User: What surface does this 92-residue minibinder cover on its target, a bacterial helix-turn-helix domain-containing protein?

Target: MAHQETGAERLLTEAEVADRLSVKRQTLQAWRARGHGPGFIKVGAAVRYSSAAVAAWLATRTVTPRVGRGGVAL

Starting binder: SNLLKISPRDISNAATIAKQVLKQQGIPVTDKIIKRALDKIQEFFKENGMEGSEKELTQKILDRYDKELSEEGLMILKIVAAALIAIIAENQ

Structure prediction before any mutation:
Amino acid sequence: MAHQETGAERLLTEAEVADRLSVKRQTLQAWRARGHGPGFIKVGAAVRYSSAAVAAWLATRTVTPRVGRGGVAL
Amino acid sequence: SNLLKISPRDISNAATIAKQVLKQQGIPVTDKIIKRALDKIQEFFKENGMEGSEKELTQKILDRYDKELSEEGLMILKIVAAALIAIIAENQ
């Protein structure tokens, strides 16, 4: 059952996310079981992902080379 | 300079998603911090437009602010930008 609605953004199936991330569906299943991987939404028994949640999670996995830095946090 | 279509709903959705992802990464942030990140991203778009892939836009945003913000600030900005850009791309 869906616990929240994220507005008009398109929801992705497990297959679409697996393809986008170049991983097997089994990898996504293992991540969900361990509390890892992109956030997801249950619609009944089906698992769906928002593209924004996948993009934001992927951003946490991308290594960014160090650059000069200021002293200001957000 | 005219009609960048970033609706209040898109802003709100991006904020919700980014907070959830940041919390998952052990970086709980306040609504105020999220709003500041969103404000910087919107200012970037007003200055530069939105051309490029999602990854390119995110990197350009980080490059714009990398000398101003701390490493943690840039990480927060990156995650908020990725969420917002994806929402905008889906709604275009």
């Amino acid at each position: 059952m869906a616990h929240q609605e994220t507005g008009a953004e398109r929801l992705l199936t497990e297959a679409e996310v697996a393809d986008r991330l170049s991983v097997k569906r089994q990898t996504l299943q293992a991540w969900r079981a361990r509390g890892h991987g992109p956030g997801f939404i249950k619609v009944g028994a089906a698992v769906r992902y928002s593209s924004a949640a996948v993009a934001a999670w992927l951003a946490t996995r991308t290594v960014t080379p160090r650059v000069g830095r200021g002293g200001v946090a957000l | 300079s005219n009609l960048l279509k970033i609706s209040p709903r898109d802003i709100s959705n991006a904020a919700t998603i980014a907070k959830q992802v940041l919390k998952q990464q052990g970086i709980p942030v306040t609504d105020k911090i999220i709003k500041r990140a969103l404000d910087k991203i919107q200012e970037f778009f007003k200055e530069n437009g939105m051309e490029g892939s999602e990854k390119e836009l995110t990197q350009k945003i980080l490059d714009r602010y990398d000398k101003e913000l701390s490493e943690e600030g840039l990480m927060i900005l990156k995650i908020v930008a990725a969420a917002l850009i994806a929402i905008i791309a889906e709604n275009q």

Reply: Mainly the target's alanine-rich helix from Ser51 to Arg61 and the tail running on to Leu74. All structures and binding effects here are model predictions, so experiments could disagree. Each mutant is compared with the reference, the best design so far.

User: Binder Glu90, in helix 4, forms a salt bridge with target Arg10 and rests on Ser51. Is Glu90Asp bad news for binding?

Reply: No, predicted binding rises, and this becomes the reference. Asp90 packs against Arg10 and hydrogen-bonds to Ser51. The shorter acid may fit better, even without the salt bridge.

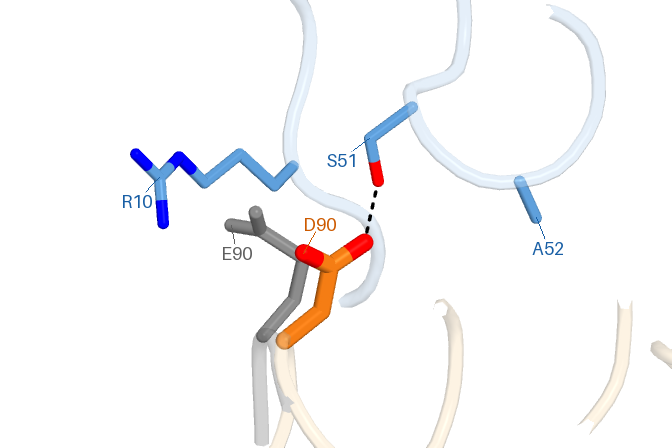
Glu90Asp near target Arg10 and Ser51, with the old side chain gray, the new one orange and target residues blue. In every panel, a dashed line is a polar contact in that particular model; the text follows the consensus of the predictions, so the two can differ.

User: Binder Gln24, in helix 1, hydrogen-bonds to target Gly37's backbone. Does Gln24Glu cost anything?

Reply: No, predicted binding holds, and the reference stays. Glu24 lacks the amide donor and makes no lasting contact, so that bond seems dispensable.

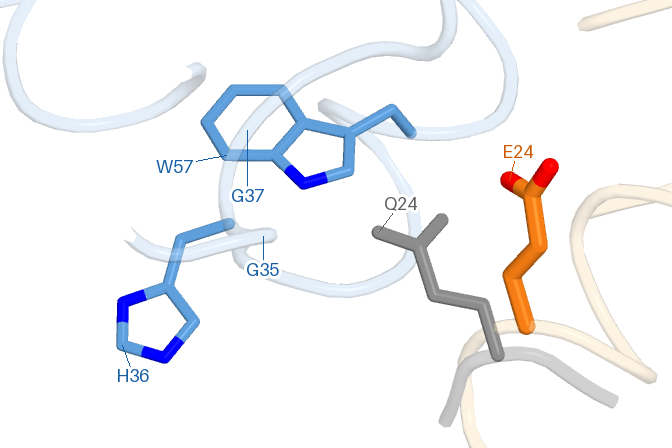
Gln24Glu near target Gly37 and Trp57.

User: The binder's Ala18, in helix 1, has no steady contact, while its Leu74, in helix 4, touches target Gly68. What's the verdict on Ala18Ser/Leu74Phe?

Reply: Favorable: modelled binding improves, and both carry forward. Ser18 makes no steady contact either. Phe74 packs on target Thr64 and Arg66, while binder Asp66 trades a backbone bond to Arg69 for bonds to Arg66 and Val67, including a salt bridge. The ring plausibly supports the tail, though this pair doesn't separate the mutations' effects.

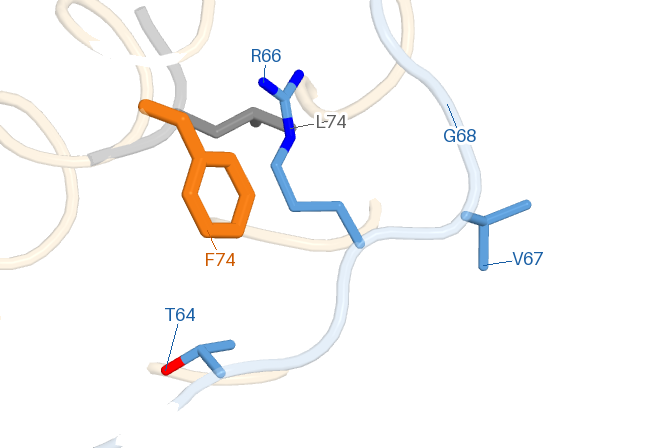
Leu74Phe near target Thr64, Arg66 and Gly68.

User: Binder Ile76, in helix 4, packs on target Leu74. Which way does affinity move with Ile76Val?

Reply: Predicted affinity stays put, as does the reference. Val76 loses that contact, as do binder Ile33 and Arg36, suggesting that the grip on the tail's tip has some slack.

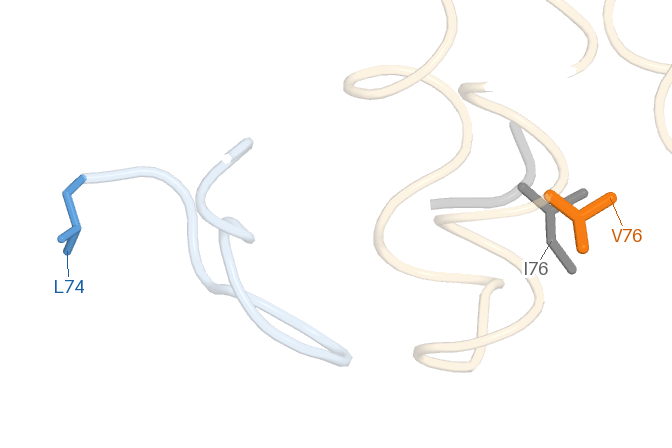
Ile76Val near target Leu74.

User: Binder Phe74 lies against target Thr64 and Arg66. After Phe74Gly, is binding more or less avid?

Reply: Less avid, by prediction, so Phe74 stays. Gly74 only grazes target Val67, and binder Gln25, Arg36 and Asp66 each lose a contact. Glycine removes the packing surface and may also loosen the helix.

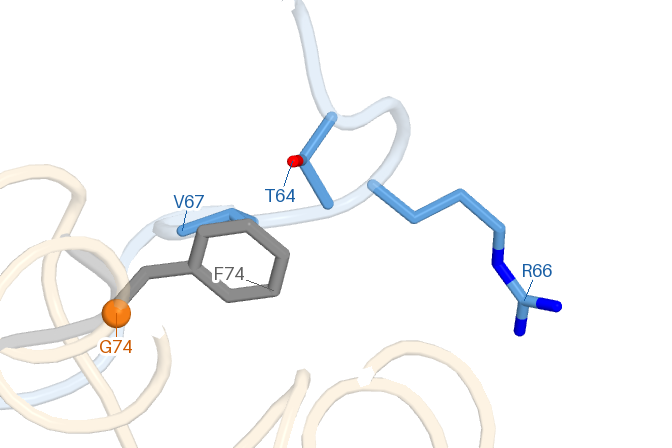
Phe74Gly near target Thr64, Arg66 and Val67.

User: Binder Ala83, in helix 4, just brushes target Ala52 and Ala56. Does Ala83Met spell trouble?

Reply: Yes, predicted binding suffers badly, and the mutant is dropped. No reliable bound arrangement emerges, so its contacts are unknown. Methionine may be too large for the gap between the helices.

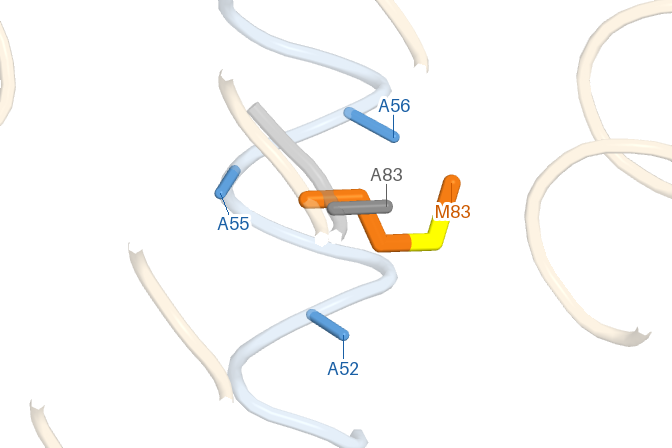
Ala83Met near target Ala52, Ala55 and Ala56.

User: Binder Lys40, in helix 2, rests against target Leu74. Is there a price for Lys40Leu?

Reply: None in computed binding, and the reference stands. Leu40 hardly reaches that leucine, and binder Arg36 loses its hydrogen bond there. Again, the tail's tip seems forgiving.

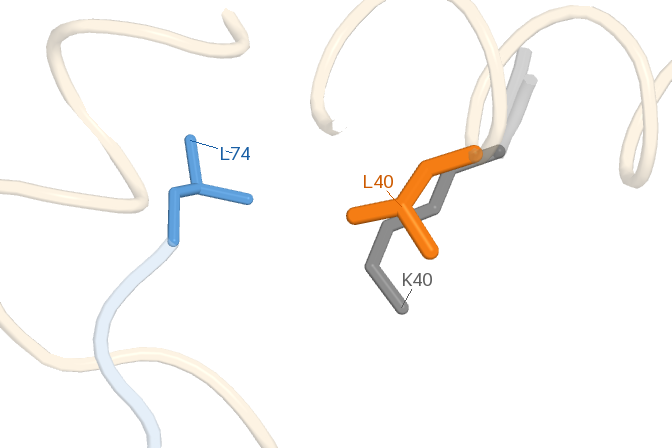
Lys40Leu near target Leu74.

User: Back to binder Phe74, on target Thr64 and Arg66. What's the verdict on Phe74Gln?

Reply: Unfavorable, with much weaker predicted binding, so Phe74 remains. Gln74 finds no stable contact, and binder Asp66 loses hydrogen bonds to target Arg66, Val67 and Gly68. A flexible polar chain probably can't replace the ring's broad face, though the contacts don't explain why it fares worse than glycine.

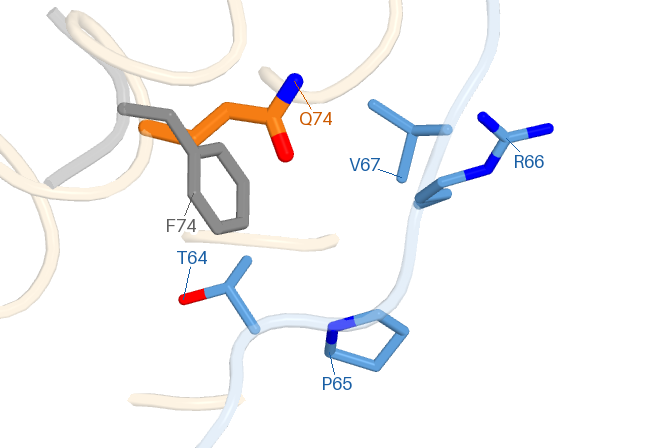
Phe74Gln near target Thr64, Pro65 and Arg66.

User: Where does affinity go if Phe74Trp replaces that same ring against target Thr64 and Arg66?

Reply: Nowhere much, in the prediction, so the reference keeps Phe74. Trp74 packs on both residues, although binder Asp66 lets go of target Val67. An aromatic face appears to be what counts, with no gain from extra size.

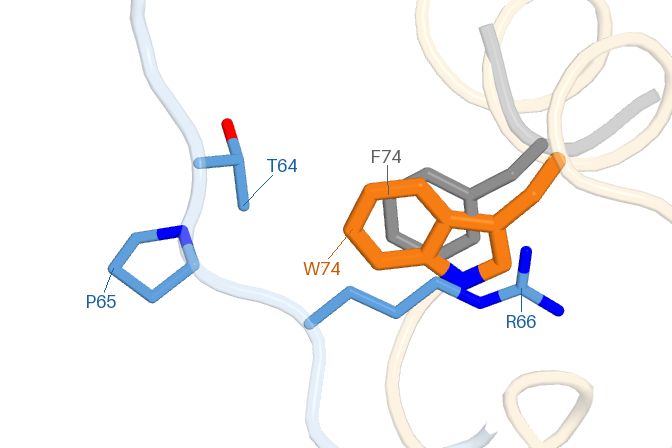
Phe74Trp near target Thr64, Pro65 and Arg66.

User: Binder Asp10, in helix 1, has no regular target contact. Does Asp10Tyr bind more or less avidly?

Reply: More avidly, the model suggests, making it the reference. Tyr10 shows no steady contact in this mutant, but binder Asn91 gains a hydrogen bond to target Ala8's backbone. Removing a negative charge near target Glu9 might help, but the cause is unclear.

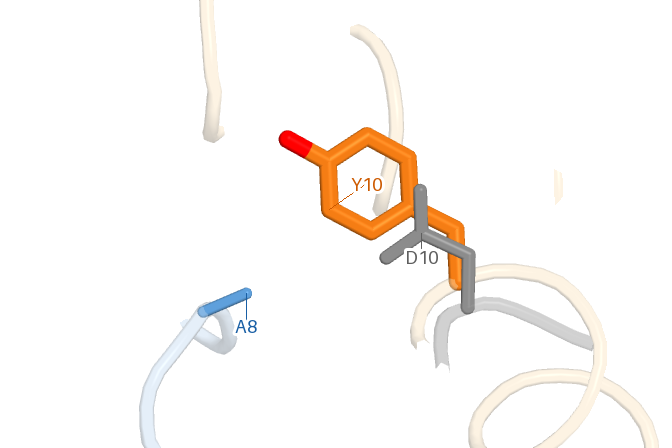
Asp10Tyr near target Ala8.

User: Binder Val21, in helix 1, sits on target Ala56. Is Val21His bad news?

Reply: Yes, modelled binding suffers, so Val21 stays. His21 packs on target Ala56 and Trp57 and hydrogen-bonds to Thr60 and Ala56's backbone, but binder Ile79 loses its packing on Thr60. Despite the added contacts, the larger polar ring may crowd a spot suited to a compact hydrophobe.

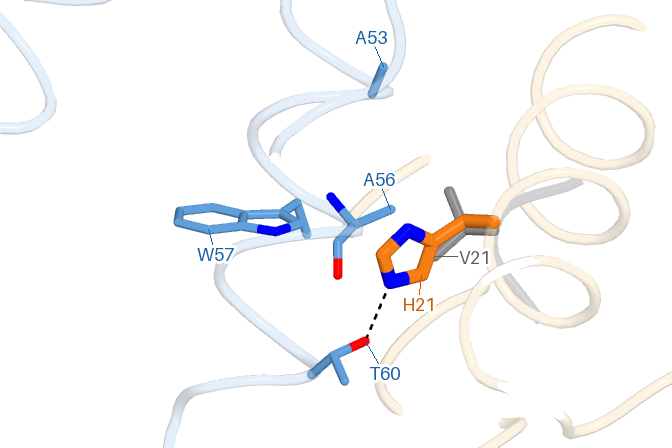
Val21His near target Ala56, Trp57 and Thr60.

User: Binder Asn13, in helix 1, grazes target Glu9. Does Asn13Arg cost any binding?

Reply: No, it gains predicted binding and becomes the reference. Arg13 packs against Glu9 and forms a salt bridge, probably thanks to its reach and positive charge. Binder Ile87 and Asp90 add packing on target Ala8 and Glu9 respectively, while binder Ser70 loses a bond to target Arg66.

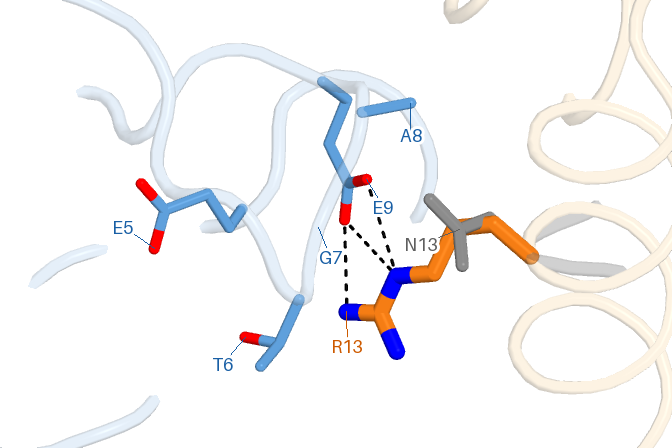
Asn13Arg near target Ala8 and Glu9.

User: Binder Tyr10 now rests on target Ala8, and binder Ile76 on target Leu74. How is Tyr10Glu/Ile76Val judged?

Reply: Unfavorably: predicted binding weakens, and neither is kept. Glu10 touches target Gly7 instead, and Val76 loses its contact. Ile76Val alone is neutral in an earlier reference, so suspicion falls on Glu10, which removes the ring and restores negative charge near target Glu9.

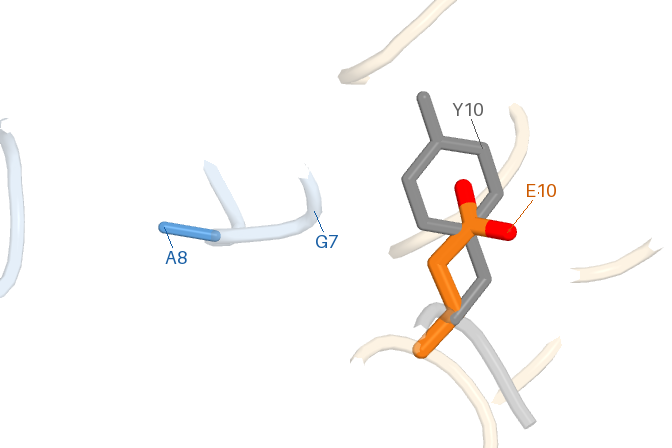
Tyr10Glu near target Gly7 and Ala8.

User: Binder Glu68, in helix 3, skims target Gly70, Gly71 and Val72. Which direction does affinity take with Glu68Gln?

Reply: Computed affinity stays about level, leaving the reference unchanged. Gln68 still skims the glycines, while target Arg66 gains a bond from binder Ser70 and loses packing from binder Glu71. Charge at this fringe position seems unimportant.

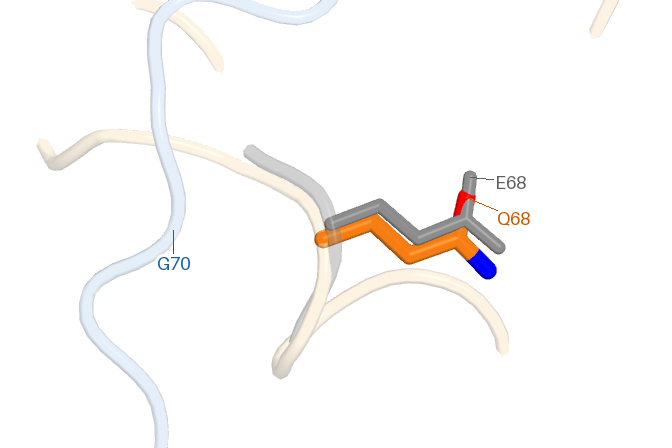
Glu68Gln near target Gly70.

User: The binder's loop residue Ser70 makes a backbone hydrogen bond with target Val72, and its Phe74 covers target Thr64 and Arg66. Is Ser70Pro/Phe74Ser more or less avid?

Reply: Less avid, in the model, so both are discarded. Neither new residue holds a contact, and binder Asp66 loses hydrogen bonds to target Arg66, Val67 and Gly68. Proline lacks a backbone NH and serine lacks the ring, so either could contribute.

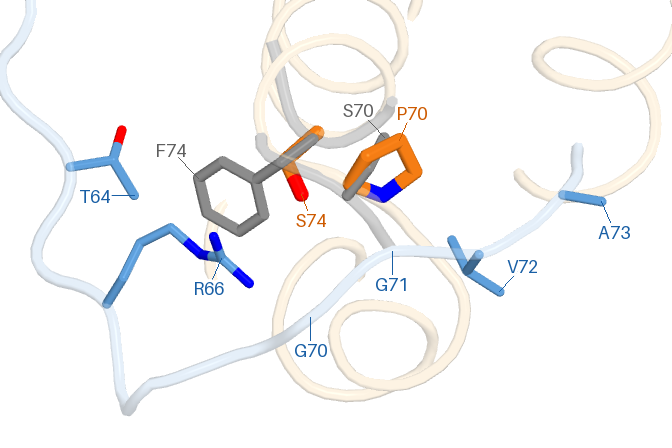
Ser70Pro/Phe74Ser near target Thr64, Arg66 and Val72.

User: Binder Ala83 lightly touches target Ala52 and Ala56. Does Ala83Val hurt binding?

Reply: Yes, predicted binding falls sharply, so Ala83 stays. Val83 packs on Ala56, but binder Ile17 loses target Ala53, and binder Glu71 stops packing on target Arg66. As with methionine, added bulk probably wedges the helices apart.

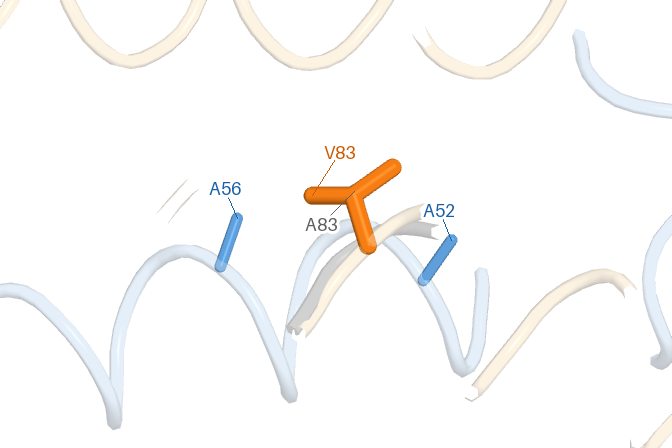
Ala83Val near target Ala52 and Ala56.

User: Which design is best overall?

Reply: The one carrying Asp10Tyr/Asn13Arg/Ala18Ser/Leu74Phe/Glu90Asp, with a confidently modelled interface and far better predicted binding than the start.

Final binder: SNLLKISPRYISRAATISKQVLKQQGIPVTDKIIKRALDKIQEFFKENGMEGSEKELTQKILDRYDKELSEEGFMILKIVAAALIAIIADNQ

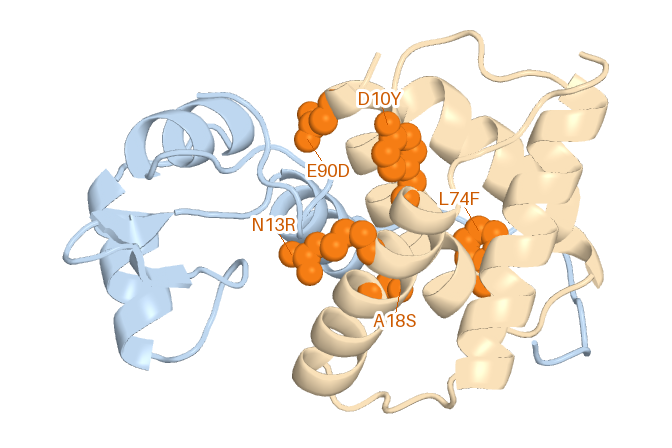
The final complex, with the target pale blue, the binder pale orange and side chains that differ from the start as orange spheres.

User: So what does this target want from a binder?

Reply: Against the target's helix, the predictions favor close nonpolar packing from binder Ile17, Val21, Ile79, Ala82, Ala86 and Ile87, with a small alanine at 83. For the target's tail, they favor an aromatic at binder position 74, alongside hydrogen bonds from binder Asp66, Ser70 and Lys78, whose individual worth isn't isolated. Around target Ala8 to Arg10, they favor binder Tyr10, a long positive side chain at 13 and a short acid at 90.

Binder positions 24, 40, 68 and 76 tolerate the single mutations tried. The predictions argue against extra bulk at 83, histidine at 21, glycine or a polar replacement for the ring at 74, and probably an acid at 10.